# Designing a minibinder against GroES

The target is the co-chaperonin GroES from Gloeobacterales cyanobacterium ES-bin-141.

Target sequence: MATIALTTATLRPLADRILLKVMAQEEKTTGGILLPDSAREKPQTGEVVAVGSGKLKDDGERVVPEVQVGATVLYSKYSGTDLKLGDADYVLLAEKDILAVLV

Starting binder sequence: HNLSKKEKKELAKARAEARQNAIILMKMVLADTDDKEMKAAFKRFEKGGNVDDLRRFIELFEVIAREPGRLEYAETLELMKAQLAVLQ

Structure prediction before any mutation:
Amino acid sequence: MATIALTTATLRPLADRILLKVMAQEEKTTGGILLPDSAREKPQTGEVVAVGSGKLKDDGERVVPEVQVGATVLYSKYSGTDLKLGDADYVLLAEKDILAVLV
Amino acid sequence: HNLSKKEKKELAKARAEARQNAIILMKMVLADTDDKEMKAAFKRFEKGGNVDDLRRFIELFEVIAREPGRLEYAETLELMKAQLAVLQ
């Protein structure tokens, strides 16, 4: 009697949403010093694990996000909706909240 | 009516997983949908775990999922209904 497991393989983001696996921040503290309010807008890095089917436009066409599964992206820390799947943290955000694709 | 000890443990595990899955699915829908009543149902379900709140959320989402071009909502809707079936 198993429930359906929710995984990054079984979840598909809606519309233009993109599911990111949150990657460890390179440095939250440098030398044990916490950054105060100035760190509030520090960008975060995440790995794209799922991409939505695209934003449905008024004319019925879909605009599919250009990012691809497996890409590493930089995004605004306070954007999106936080999700926890298993033991890992994820964020679900719109394509517009992705700041850059890292190579 | 008298489930074995093993069957009770398996049922409790299945219901705990279904509750967590329902919360994840509701968050995913609310990330794309700005509906006040759906958000309220989610908050009640998250706090109290009442199956009626999940059922209400599904009823509201089902209306939206019937719109043309929203086939991707159907998958999410069916996953939510599967969780509801375990919790009822």

All structures and binding effects here are computer predictions, and none has been measured.

## Helix 4 and the target's N-terminal loop

The first variant, Glu75Tyr + Ala82Glu, ranks better than the starting design and becomes the current lead. On binder helix 4, Glu75 only grazes target Arg12, whereas Tyr75 lies against target Thr10 and Arg12 and hydrogen-bonds to the Thr10 backbone. Tyrosine suits such a site, combining a flat packing surface with a polar tip. Glu82 also meets target Ile4 more fully than alanine does, so either mutation may contribute.

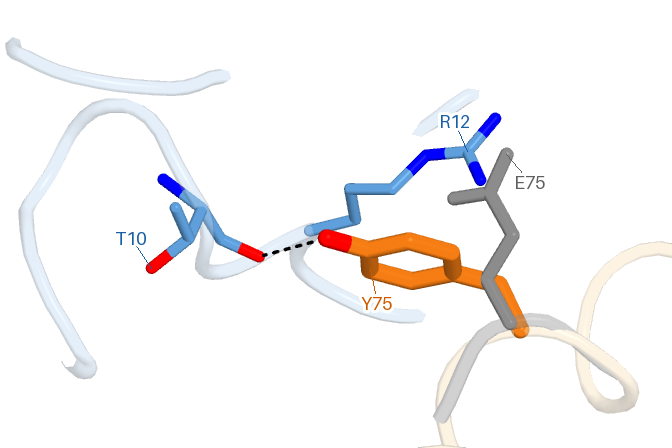
Glu75Tyr beside target Thr10 and Arg12, with the old side chain gray, the new one orange and target residues blue. The close-ups each come from a single predicted structure, whose polar contacts are dashed; the text goes by what most predictions agree on, which may be fewer bonds.

Leu79Phe + Glu82Gln scores below the current lead. Binder Leu79 rests on target Ile4, and the larger Phe79 reaches Leu6 and Thr10 as well, while Gln82 largely lets go of Ile4. The lost packing may outweigh the gain, or the ring may fit awkwardly. Touching more residues does not guarantee a better design.

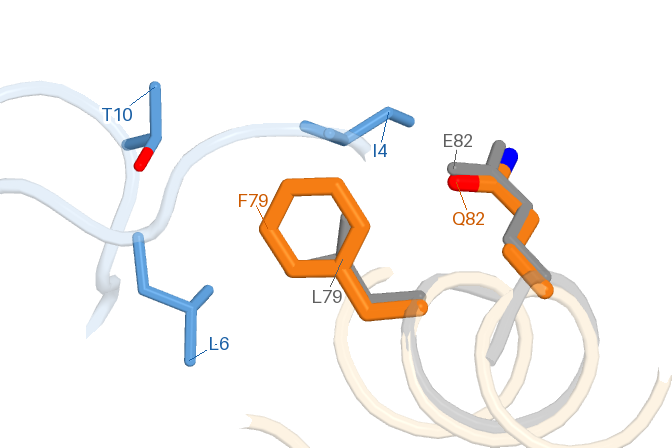
Leu79Phe and Glu82Gln with target Ile4, Leu6 and Thr10.

Asn21Val + Leu25Trp + Thr76Tyr + Val86Tyr is far inferior by the score, and has no reliable predicted pose. In the lead, Asn21 and Leu25 on binder helix 1 sit against target Leu6, with Asn21 also hydrogen-bonding to the Ile4 backbone. On helix 4, Thr76 brushes target Arg12 and Leu14, and Val86 meets target Met1. Valine cannot make that side-chain hydrogen bond, and three new aromatic side chains may crowd the interface.

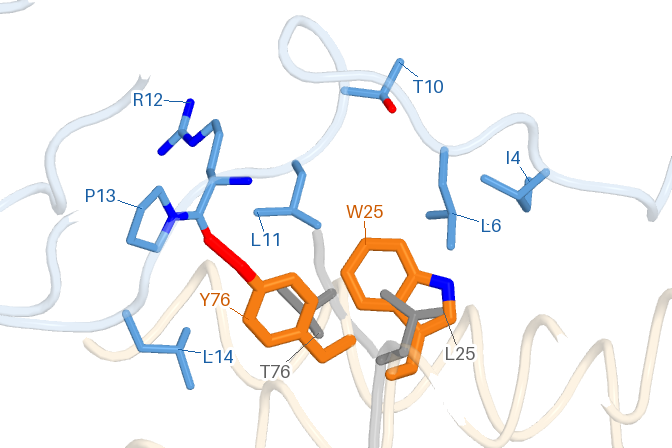
Thr76Tyr and Leu25Trp near target Ile4, Leu6 and the stretch from Thr10 to Leu14.

## Where helices 1 and 4 meet the target

With Ala31Thr + Tyr75Asp, the design ranks worse. Thr31 on binder helix 1 keeps its backbone hydrogen bond to target Arg17 and adds packing on Thr81 and Leu92. Asp75, however, makes no lasting contact, and binder Lys27 loses its hydrogen bond to the target Asp82 backbone. Those losses seem to outweigh both the new packing and the disappearance of a like-charge pairing between binder Asp32 and target Asp16.

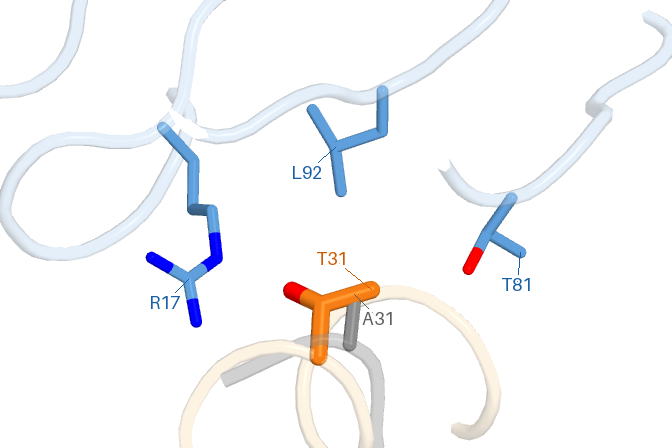
Ala31Thr with target Arg17, Thr81 and Leu92.

The variant Ala18Ser + Asp32Gly + Tyr75Leu + Thr76Ser also scores below the lead. Leu75 fails to hold target Thr10 or Arg12, suggesting that hydrophobicity cannot stand in for tyrosine's shape and hydroxyl. Gly32 removes the charge near target Asp16, but gives up packing on Leu14 and may loosen the helix. The two serines, like the residues they replace, only skim the target.

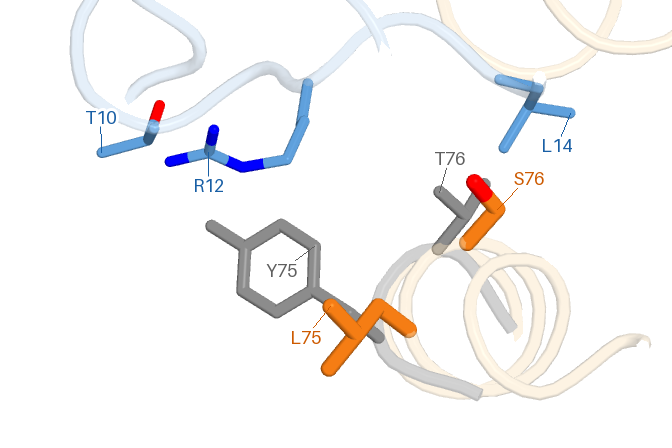
Tyr75Leu and Thr76Ser with target Thr10, Arg12 and Leu14.

Ala14Gly + Ile24Tyr + Val29Leu + Tyr75Glu ranks far worse, leaving the model unsure how the binder sits. In the lead, binder Ala14 and Val29 have only glancing contacts, but Ile24 nestles against target Leu6 and Leu85. A tyrosine there may be too large or too polar, and the variant also removes the Tyr75 side chain that grips target Thr10 and Arg12.

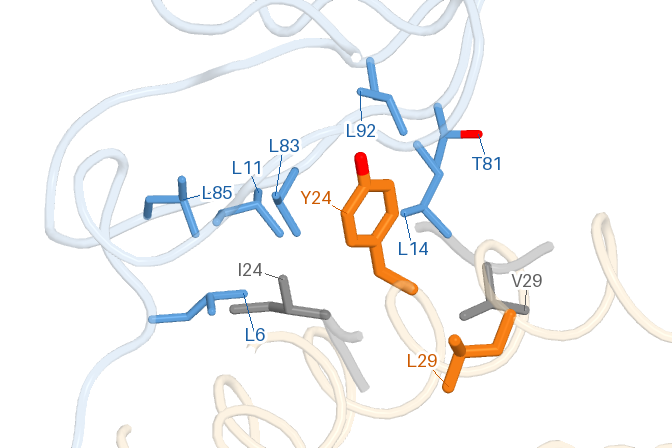
Ile24Tyr and Val29Leu among target Leu6, Leu11, Leu14, Leu83, Leu85 and Leu92.

Leu11Met + Met28Ala + Leu79Asn + Glu82Lys is inferior by the score. Binder Met28 reaches target Leu11 and Leu92, which the short Ala28 can scarcely touch. Asn79 similarly loses most of the packing on target Ile4, and binder position 11 loses target Met1, although Lys82 still lies against Ile4. The likely cost is thinner hydrophobic contact in several places.

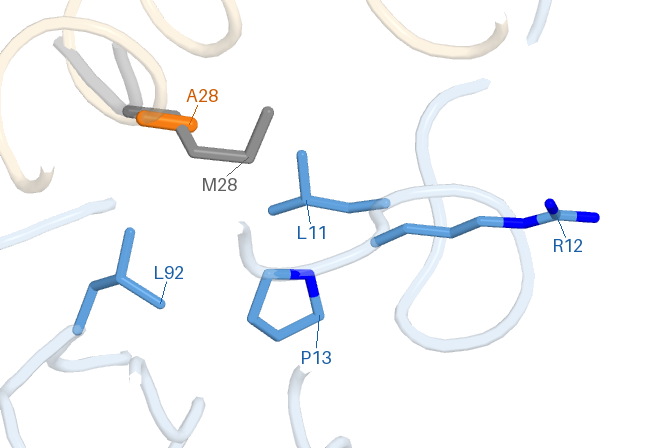
Met28Ala with target Leu11, Arg12, Pro13 and Leu92.

Met28Arg + Asp32Leu scores far below the lead, with no dependable pose. Arginine puts a charge where binder Met28 lies between target Leu11 and Leu92, and burying a charge without a partner is usually costly. Leucine in place of Asp32 looks chemically reasonable beside target Leu14, but its effect cannot be separated from the arginine's.

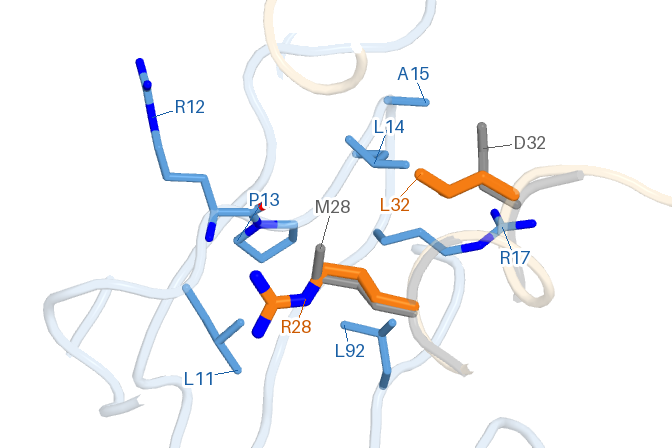
Met28Arg and Asp32Leu, laid onto the earlier design's pose, near target Leu11 to Ala15, Arg17 and Leu92.

## The binder loop and the helices around it

For Ala31Tyr + Glu72Gln + Thr76Met + Glu82Ile, the ranking is far worse and the pose uncertain. Binder Ala31 is close enough to target Arg17 for a backbone hydrogen bond, so there may be little room for tyrosine. In the loop before helix 4, Gln72 removes the charge behind a salt bridge to target Arg62. The other mutations alter a light contact with target Arg12 and Leu14 and the packing on Ile4. No single cause can be picked out.

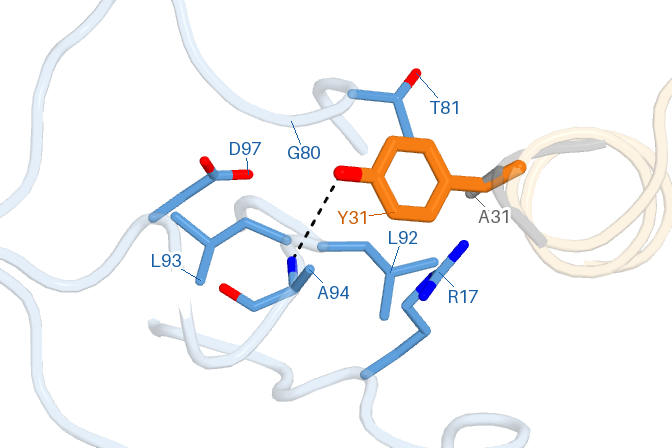
Ala31Tyr with target Arg17, Thr81, Leu92 and their neighbors.

Ile24Phe + Glu72Gln is likewise far inferior by the score, and cannot be placed with confidence. Both aromatic replacements of binder Ile24 have now come with a lost pose, hinting that the space by target Leu6 and Leu85 is too tight for a ring. Yet Gln72, which gives up the salt bridge to target Arg62, also appears in two such variants, so blame remains uncertain.

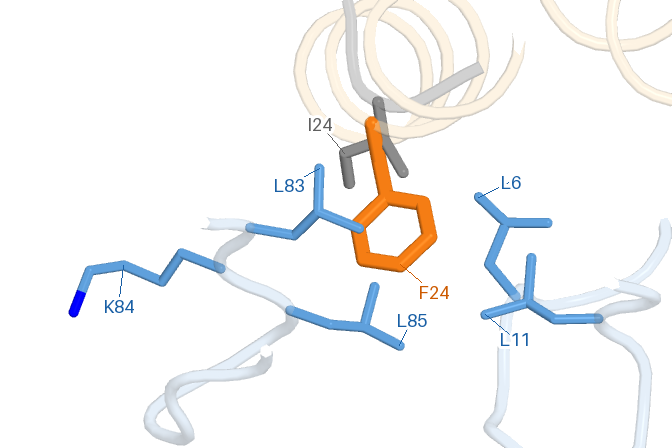
Ile24Phe with target Leu6, Leu11, Leu83, Lys84 and Leu85.

Pro68Ala + Tyr75Pro ranks worse than the lead. Pro75 loses the contacts with target Thr10 and Arg12, and proline, lacking a backbone NH, may disturb helix 4. In the binder loop, Ala68 drops a faint contact with target Leu56, and neighboring Gly69 loses its backbone hydrogen bond to target Arg62.

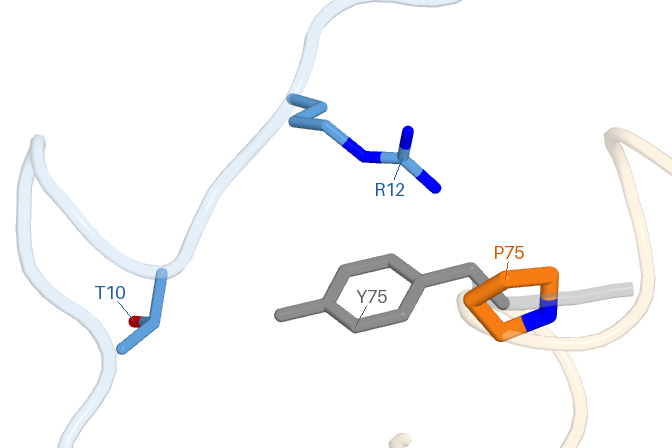
Tyr75Pro with target Thr10 and Arg12.

The combination Glu17Ala + Glu67Lys + Leu71Glu + Tyr75Glu scores below the lead. Binder positions 17, 67 and 71 have little or no target contact before or after. Glu75 only brushes target Thr10 and Arg12, despite a charge that complements arginine. Binder Glu72 gains hydrogen bonds to target Ser53 and the Ala15 backbone, but these apparently do not make up for the missing tyrosine.

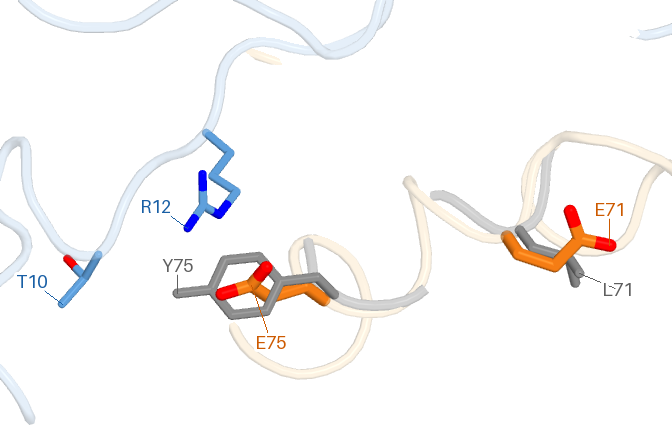
Tyr75Glu and Leu71Glu with target Thr10 and Arg12.

Leu11Val + Met28Tyr + Pro68Arg + Leu79Ile ranks far worse and yields no trustworthy pose. Tyr28 puts a rigid, polar-tipped ring where flexible methionine fits against target Leu11 and Leu92. Since the Ala28 variant keeps its pose, overfilling this site may be less tolerable than underfilling it. The other mutations could matter too, as they change the binder residues facing target Met1, Leu56 and Ile4.

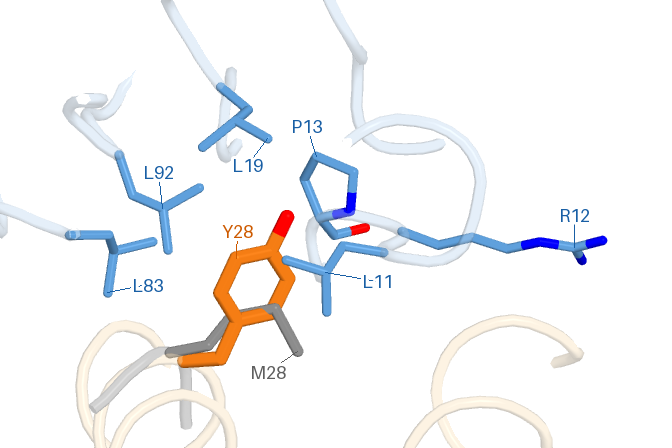
Met28Tyr with target Leu11, Arg12, Pro13, Leu19, Leu83 and Leu92.

## The surface around target Arg12 and Arg17

Asp32Val + Glu72Asn is far superior by the score and takes over as the current lead. Val32 keeps the packing on target Leu14, adds Arg17, and removes the negative charge near target Asp16. Asn72 trades the salt bridge to target Arg62 for a hydrogen bond and packing with Arg12, while binder Leu71 settles against target Ser53 and Arg62. Both mutations plausibly help. The salt bridge is evidently dispensable here, so its loss alone is a doubtful explanation for the Gln72 variants.

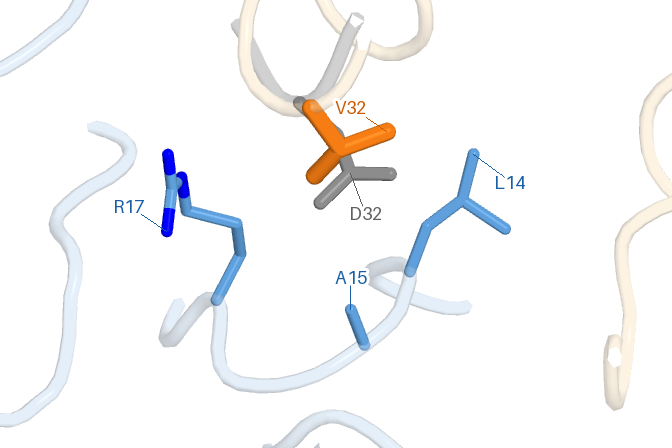
Asp32Val with target Leu14, Ala15 and Arg17.

Ala31Asp + Asn72Leu scores below this new lead. Asp31 looks well placed, keeping the backbone bond to target Arg17 and adding a salt bridge to it, a hydrogen bond to Thr81 and packing on Leu92. Binder Val86 also gains contact with target Met1. But Leu72, though it lies against target Arg12 and Ser53, cannot make asparagine's hydrogen bond, and binder Leu71 loses target Ser53 and Arg62. The loop's losses may dominate, or partly burying the aspartate may cost more than it returns.

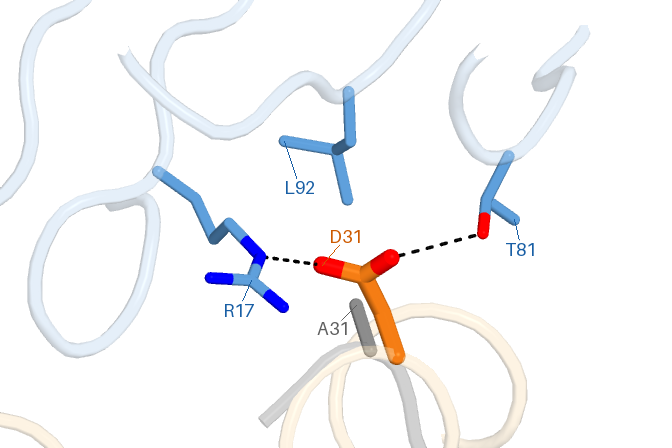
Ala31Asp with target Arg17, Thr81 and Leu92.

Leu71Phe + Asn72Met + Leu79Tyr + Glu82Met ranks far worse. Phe71 comes away from target Ser53 and Arg62, Met72 lets go of Arg12, and even the unchanged binder Tyr75 loses its Thr10 hydrogen bond and Arg12 packing. Tyr79 and Met82 both rest on target Ile4, and binder Asn21 regains a hydrogen bond to its backbone, seemingly without compensating. The loop and Tyr75 appear to hold target Arg12 as a unit.

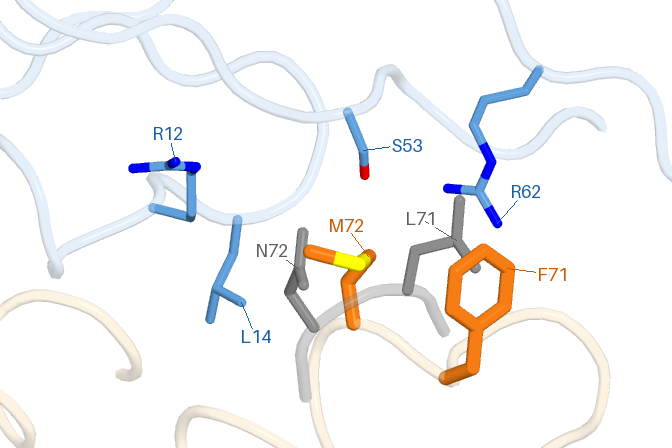
Asn72Met and Leu71Phe with target Arg12, Leu14, Ser53 and Arg62.

## Helix 1 and the target's leucine patch

Asn2His + Ile24Leu + Thr33Val + Leu84Phe scores above the current lead and replaces it. Of these binder positions, only 24 contacts the target steadily. Ile24 lies against target Leu6 and Leu85, whereas Leu24 meets Leu11, Leu83 and Leu85, and binder Met28 gives up target Leu11. Leucine has the same size but branches farther from the backbone, which may suit this patch. It is the likeliest contributor, although the other three mutations could act through the binder's fold.

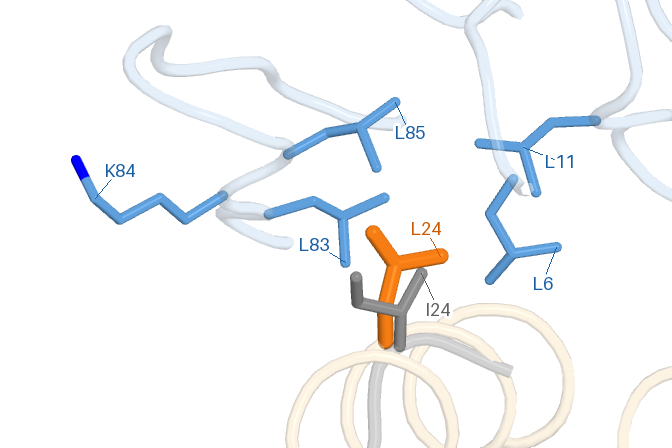
Ile24Leu with target Leu6, Leu11, Leu83, Lys84 and Leu85.

## What this target wants from a binder

That variant is the best overall, ranking far better than the start with a confidently predicted interface. It carries Asn2His + Ile24Leu + Asp32Val + Thr33Val + Glu72Asn + Glu75Tyr + Ala82Glu + Leu84Phe.

Final binder sequence: HHLSKKEKKELAKARAEARQNAILLMKMVLAVVDDKEMKAAFKRFEKGGNVDDLRRFIELFEVIAREPGRLNYAYTLELMKEQFAVLQ

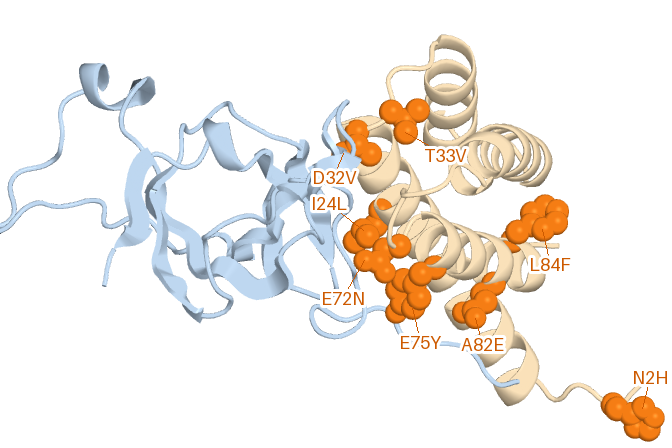
The whole final complex, with the target pale blue, the binder pale orange and side chains that differ from the start as orange spheres.

The predictions favor medium-sized, nonaromatic hydrophobic side chains against the target's leucines and Ile4. Binder Leu24 covers target Leu11, Leu83 and Leu85, Met28 covers Leu92, Leu25 joins Asn21 on Leu6, and Leu79 spans Ile4 and Leu6. At the end of helix 1, they favor a small Ala31 bonding through its backbone to target Arg17, and an uncharged Val32 against Leu14 and Arg17. Binder Lys27 adds packing on target Thr81 and Leu83 and a hydrogen bond to the Asp82 backbone.

Around target Arg12, the predictions prefer neutral side chains that both pack and hydrogen-bond: binder Asn72, which bonds to Arg12, and Tyr75, which bonds to the Thr10 backbone. Nearby, binder Leu71 and the Gly69 backbone hold target Arg62, while Tyr73 rests on target Leu14.

Because mutations were always tested in groups, the warnings are inferences. The predictions argue against aromatic rings at binder positions 24, 28 and 31, a charge or a very short side chain at 28, an acid at 32 beside target Asp16, and replacing Asn72 or Tyr75.